Q: The target is a putative zinc ribbon domain-containing protein: MKTCIACGMPMKDASEFAAGDLSKDYCVHCARPDGSMQSYTEKLDGFSSFIMKTQGLNKEVADETARNIMKTLPAWQ

The starting nanobody, numbered sequentially along its chain, is: QLQLVESGGGLVQAGGSMRLSCAASRNIFLYNMGWHRQAPGKQRELVAKIFYTLINYADSVKGRFTISRDNTKNTVYLQMNSLKVEDTAVYYCAAIDAYTDETYWGQGTQVTVSS

Computed backbone of the complex, before any changes:
């Protein structure tokens, strides 16, 4: 089972791969509409916003938390 | 639509242990997963939540309960140790989608702790 290099999501079905393309190593949620992978900043903003909403953390702490998660992922090393 | 089904509840004596499971109908990796409970006559309260490495517990369960998940089985667990009568409640699994902000709830599983 492949794992998204940008967010760590396990990918099994084609619908989970960017552009439905089984040869991609990143998932549909980490792709832009044209199928290319989101930038570091785009991904950081998404993680941070979700962390703020669901964990009640302020933006500074949420950004730092998101950066710590991302540095464990292949796309951002 | 994400469906959540809790299991593992039942009757247990005080001081005992129990593990709850929450099976999801599809991949839950990108969800903020949590357990809530509602005792008779009380408001539903958060018990534990997990997102990536972020784990939080209600003060009343810290050190006794452990939330975990198995992304390959799309399942979240709540290990409950040193159970007390006041832990008696219906336990609900919850999921918040990281991209849509939609929240999904299971139907609940009863946990009854007898003295």
């Amino acid at each position: 089972m492949k794992t998204c290099i940008a967010c760590g999501m396990p990918m099994k079905d084609a619908s989970e791969f960017a552009a439905g393309d089984l040869s991609k190593d990143y998932c549909v949620h980490c792709a832009r509409p044209d199928g290319s992978m989101q930038s570091y900043t785009e991904k950081l903003d998404g993680f941070s916003s979700f962390i703020m909403k669901t964990q009640g953390l302020n933006k500074e702490v949420a950004d730092e938390t998101a950066r710590n998660i991302m540095k464990t992922l292949p796309a951002w090393q | 639509q994400l469906q959540l089904v809790e299991s593992g509840g039942g009757l247990v004596q005080a001081g005992g242990s129990m593990r709850l499971s929450c099976a999801a109908s599809r991949n839950i990796f990108l969800y903020n997963m949590g357990w809530h409970r509602q005792a008779p006559g009380k408001q539903r309260e958060l018990v534990a939540k997990i997102f990536y490495t972020l784990i939080n517990y209600a003060d009343s369960v810290k050190g006794r309960f452990t939330i975990s998940r198995d992304n390959t089985k799309n399942t979240v667990y709540l290990q409950m140790n040193s159970l007390k009568v006041e832990d008696t409640a219906v336990y609900y699994c919850a999921a918040i989608d990281a991209y849509t902000d939609e929240t999904y709830w299971g139907q609940g599983t009863q946990v009854t702790v007898s003295s």

A: Every structure and binding outcome here is predicted from modeled complexes rather than measured.

Q: Binder N27 hydrogen-bonds to the target's P10 backbone, L30 touches target C7, M9 and H29, and D101 forms a salt bridge with target K53. Does the N27V, L30Q, D101T variant bind less well than this parent sequence?

A: No, it is predicted to bind about as well, and the parent stays. V27 touches target P10, Q30 keeps only M9, and T101 grazes K53. New contacts elsewhere, including binder K49 bonding to target Q55, may offset the losses.

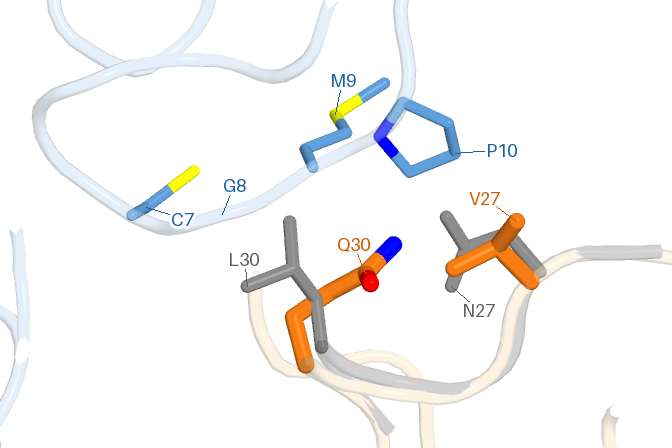
L30Q and N27V near target C7, G8, M9 and P10 (blue), with the old binder overlaid on the new pose, old side chains gray and new ones orange. Here and below, any dashes link polar atoms that lie close in one sampled model; the description keeps to bonds found in a majority of the models.

Q: F29 lies against target G8, M9 and P10, N32 touches target F50, and both N32 and K49 hydrogen-bond to target T54. Do F29Y, N32T and K49V compromise recognition?

A: No, predicted recognition is essentially unaffected, and the parent stays. Y29 and T32 preserve the old contacts, probably because their chemistry is similar. V49 trades its hydrogen bond for contact with target Q55.

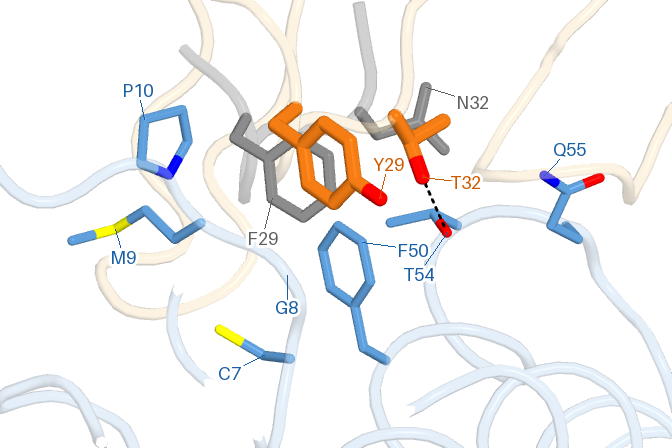
F29Y and N32T beside target C7 through P10, F50, T54 and Q55.

Q: D97 only grazes target F50. How does D97L compare with the parent sequence in affinity?

A: It matches closely in the prediction and is not kept. Leucine hardly reaches the target either, so it presumably buries little.

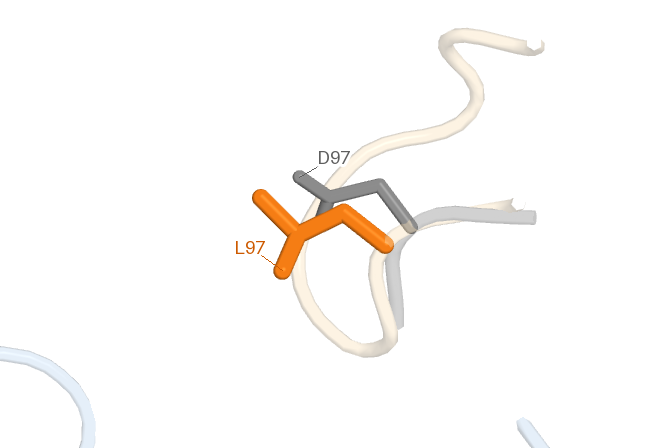
D97L, with no target residue close enough to show.

Q: F29 covers target G8 through P10, F51 meets target F50 and I51, and A98 also touches F50. Does the F29M, F51L, A98G variant bind less well?

A: Yes, predicted binding is weaker, with no reliable pose to supply contacts. Losing two aromatic rings may matter, but no single change can be blamed.

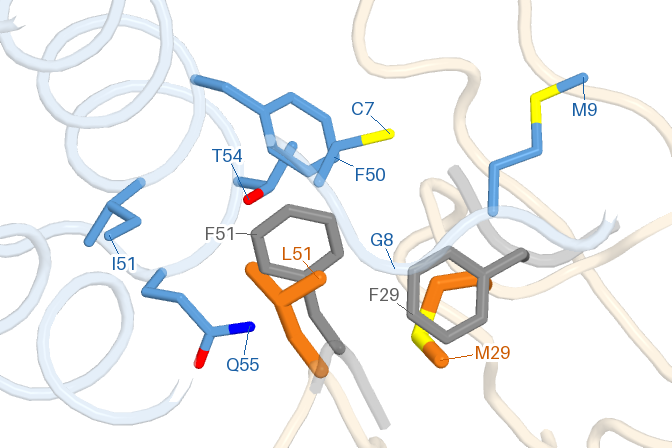
F29M and F51L near target C7 through M9, F50, I51, T54 and Q55.

Q: N32 sits against target F50 and T54, hydrogen-bonding to the latter. Does N32V compromise recognition?

A: No, predicted recognition improves greatly, and this becomes the parent sequence. Valine touches both residues without the hydrogen bond. In this sequence, a compact nonpolar group may better suit the phenyl ring and threonine methyl.

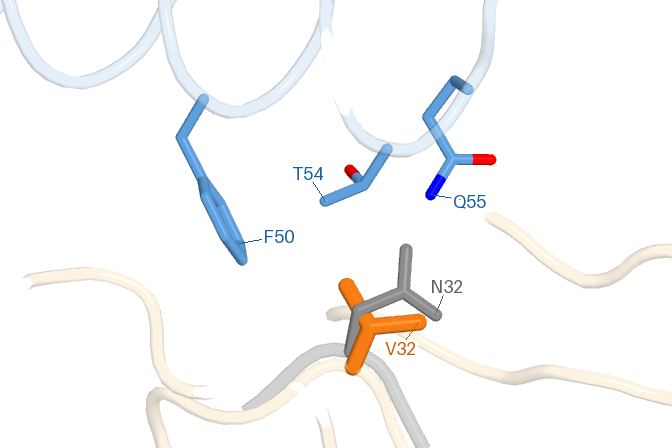
N32V beside target F50, T54 and Q55.

Q: N27 now contacts target M9, P10 and E16, and F51 meets target F47 and F50. Y99 touches target H29 and hydrogen-bonds to K43. How does the N27A, F51S, Y99S variant compare in affinity?

A: It is predicted to fall far short, and its pose is uncertain. Shortening all three side chains probably sacrifices both packing and hydrogen bonds.

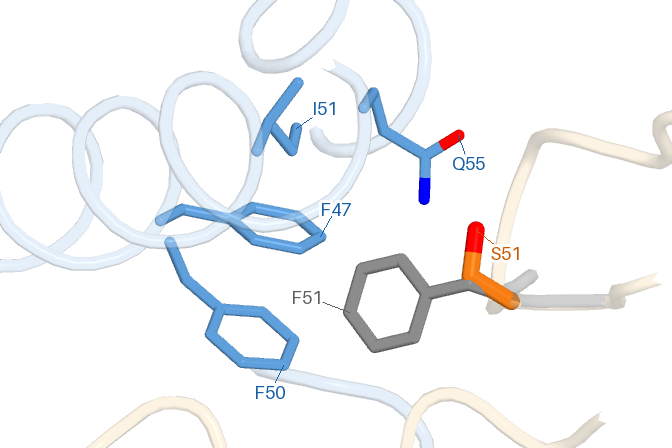
F51S overlaid on the parent's pose, near target F47, F50, I51 and Q55.

Q: L30 touches target C7, M9 and H29, and V32 touches target F50 and T54. Y52 hydrogen-bonds to the target's C7 backbone and rests against C7, F47 and I69. Does the L30F, V32F, Y52D variant bind less well?

A: Yes, far less well in the prediction, with no dependable pose. The added rings might crowd the interface, and aspartate would put a charge beside nonpolar target residues.

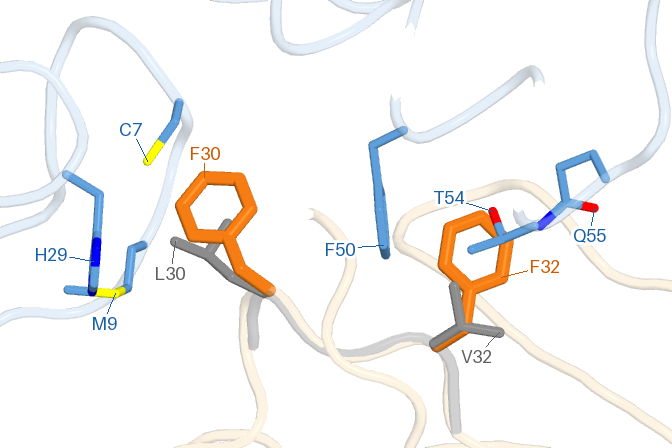
L30F and V32F overlaid on the parent's pose, near target C7, M9, H29, F50, T54 and Q55.

Q: F51 meets target F47 and F50, L54 meets target Q55 and T65, and A98 touches target F50. Do F51L, L54Y and A98P compromise recognition?

A: Yes, predicted recognition suffers badly. The pose shifts, with L51 moving to target I51, Q55 and I69, Y54 hydrogen-bonding to T65, and P98 staying on F50. Binder N27 loses its bonds to target P10 and E16 but gains one to G8. Lost aromatic packing may contribute.

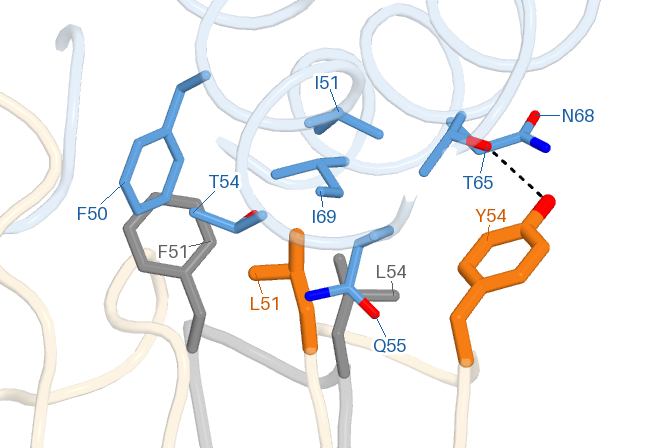
F51L and L54Y among target F50, I51, T54, Q55, T65, N68 and I69.

Q: I96 grazes target F50 and T54, A98 touches F50, and Y99 contacts target H29 and K43. How does the I96M, A98M, Y99D variant compare in affinity?

A: It is predicted to outperform the parent sequence and replaces it. M96 rests on target T54, M98 reaches F47 and F50, and D99 hydrogen-bonds to H29. Flexible methionine plausibly suits those rings, though this variant cannot separate the three effects.

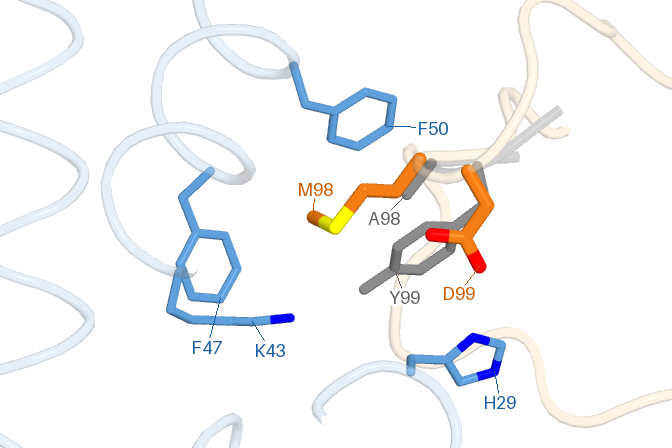
A98M and Y99D beside target H29, K43, F47 and F50.

Q: D97 still scarcely reaches target F50. Does the D97Y variant bind less well?

A: Yes, predicted binding weakens. Y97 hydrogen-bonds to target H29, while binder D99 loses its own bond there. Since leucine is tolerated at 97 in the starting sequence, competition for the histidine seems a likelier cause than lost charge.

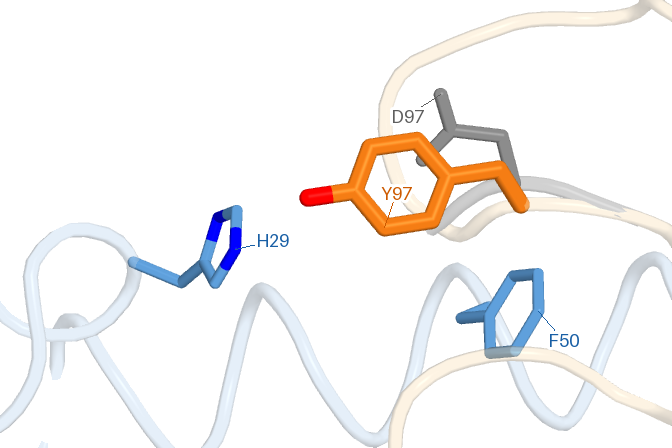
D97Y near target H29 and F50.

Q: V32 lies against target F50 and T54. Does V32N compromise recognition?

A: No, predicted recognition is about the same, and valine stays. Asparagine keeps both contacts and hydrogen-bonds to target Q55, while binder M96 moves from target T54 to F50. Valine's advantage apparently depends on the surrounding sequence.

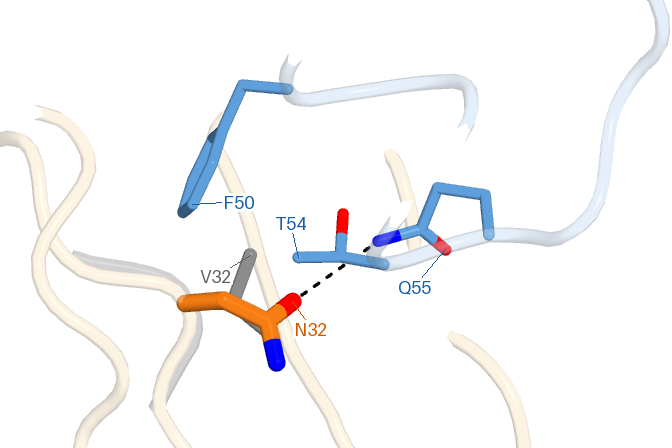
V32N beside target F50, T54 and Q55.

Q: F29 covers the target loop at G8, M9 and P10. How does F29P compare in affinity?

A: It falls far short in the prediction. Proline keeps target M9 and P10 but loses G8. It probably covers less of that loop, and its rigid backbone may distort the binder's CDR1.

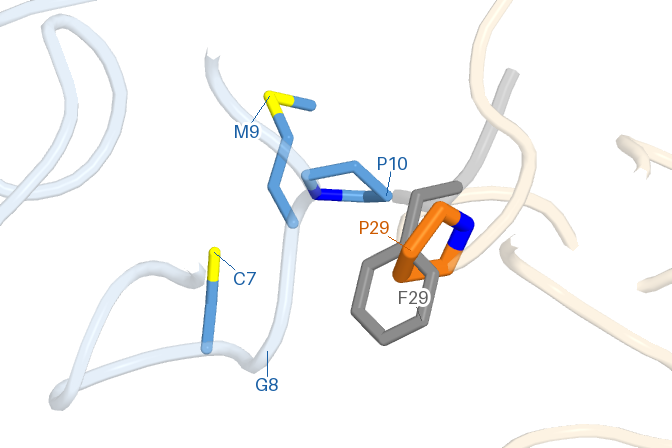
F29P against target C7, G8, M9 and P10.

Q: M96 rests on target T54. Does the M96I variant bind less well?

A: No, it is predicted to bind better and becomes the parent sequence. Isoleucine contacts target F50 and T54 together, suggesting that its branched shape now fits between them better.

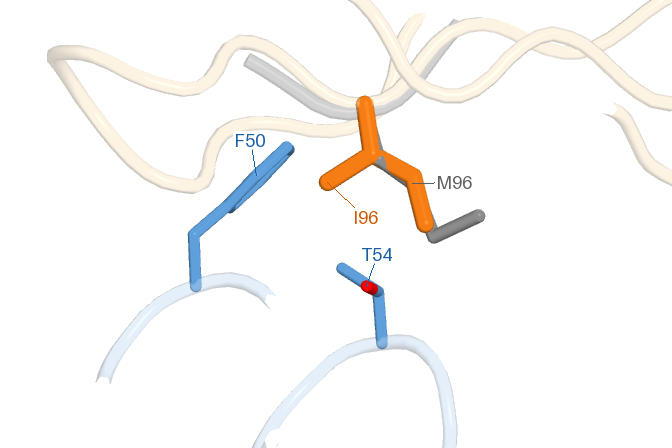
M96I beside target F50 and T54.

Q: In CDR2, F51 meets target F47 and F50, Y52 contacts target C7, F47 and I69, and L54 touches target Q55 and T65. Do F51D, Y52N and L54G compromise recognition?

A: Yes, predicted recognition is severely compromised, and no trustworthy pose emerges. Together, these changes likely strip the hydrophobic cover from the target's helices.

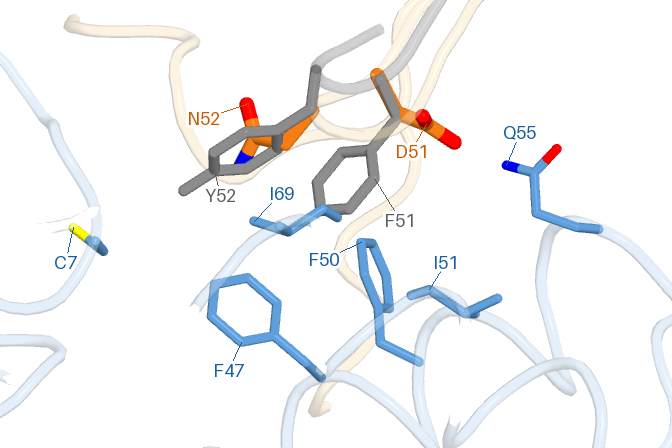
Y52N and F51D overlaid on the parent's pose, near target C7, F47, F50, I51, Q55 and I69.

Q: D99 hydrogen-bonds to target H29. How does D99Y compare in affinity?

A: Its predicted affinity is far lower. Yet tyrosine lies against target H29 and hydrogen-bonds to its backbone and to K43, so the contacts alone do not explain the drop. A short, acidic partner may simply suit the histidine better.

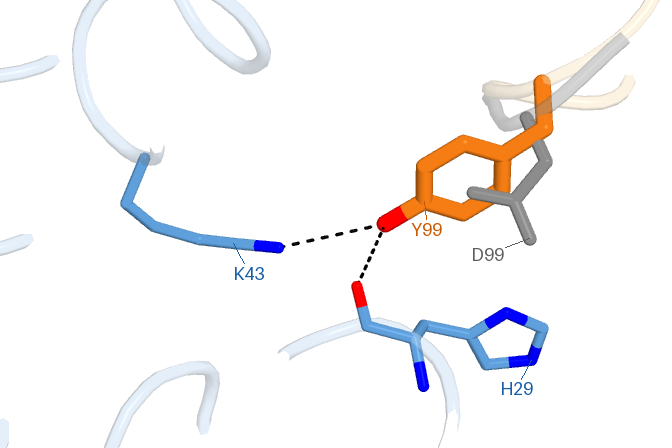
D99Y beside target H29 and K43.

Q: V32 touches target F50 and T54, Y52 bonds to the target's C7 backbone and meets F47 and I69, and M98 spans target F47 and F50. Does the V32F, Y52L, M98F variant bind less well?

A: Yes, predicted binding is much weaker. All three keep their packing partners and F98 adds target G46, but L52 lacks the C7 bond, and binder I96 loses target T54. The missing hydroxyl or crowding around target F50 could be responsible.

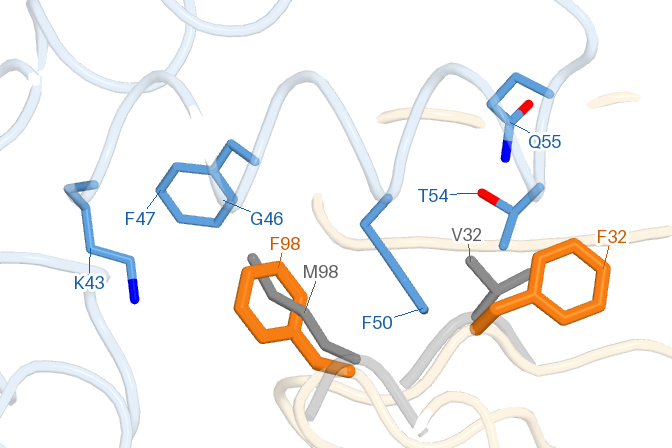
M98F and V32F among target K43, G46, F47, F50, T54 and Q55.

Q: Which sequence ranks best overall?

A: The one carrying N32V, A98M and Y99D, predicted to bind far better than the start: QLQLVESGGGLVQAGGSMRLSCAASRNIFLYVMGWHRQAPGKQRELVAKIFYTLINYADSVKGRFTISRDNTKNTVYLQMNSLKVEDTAVYYCAAIDMDTDETYWGQGTQVTVSS

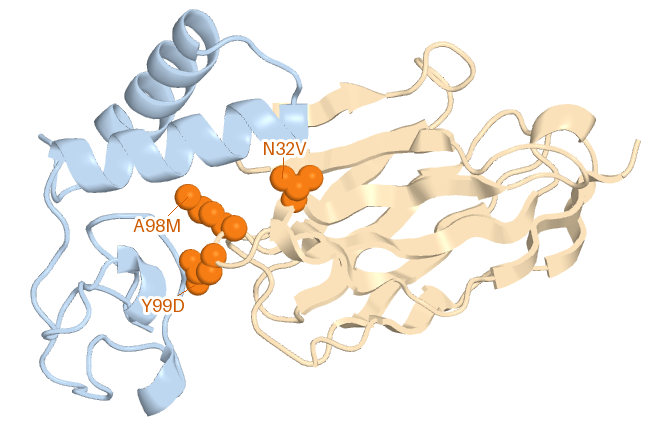
The final complex, with the target pale blue, the binder pale orange and side chains that differ from the start as orange spheres.

Q: What does this target want from a binder?

A: The predictions favor hydrophobic cover over the target's helical F47, F50, T54 and I69. The binder supplies it with aromatic F51 and Y52, flexible M98, and branched I96 and V32, although valine's benefit depends on context. Positions 51, 52 and 98 change only alongside others, so their individual roles are inferred.

They also favor an aromatic ring at binder position 29 against the target's G8 to P10 loop, and aspartate at 99 paired with target H29. Binder positions 49 and 101 appear more forgiving. They disfavor proline at 29, tyrosine at 99, a rival for the histidine at 97, and combinations that remove the rings at 51 or 52 or add bulky ones around target F50.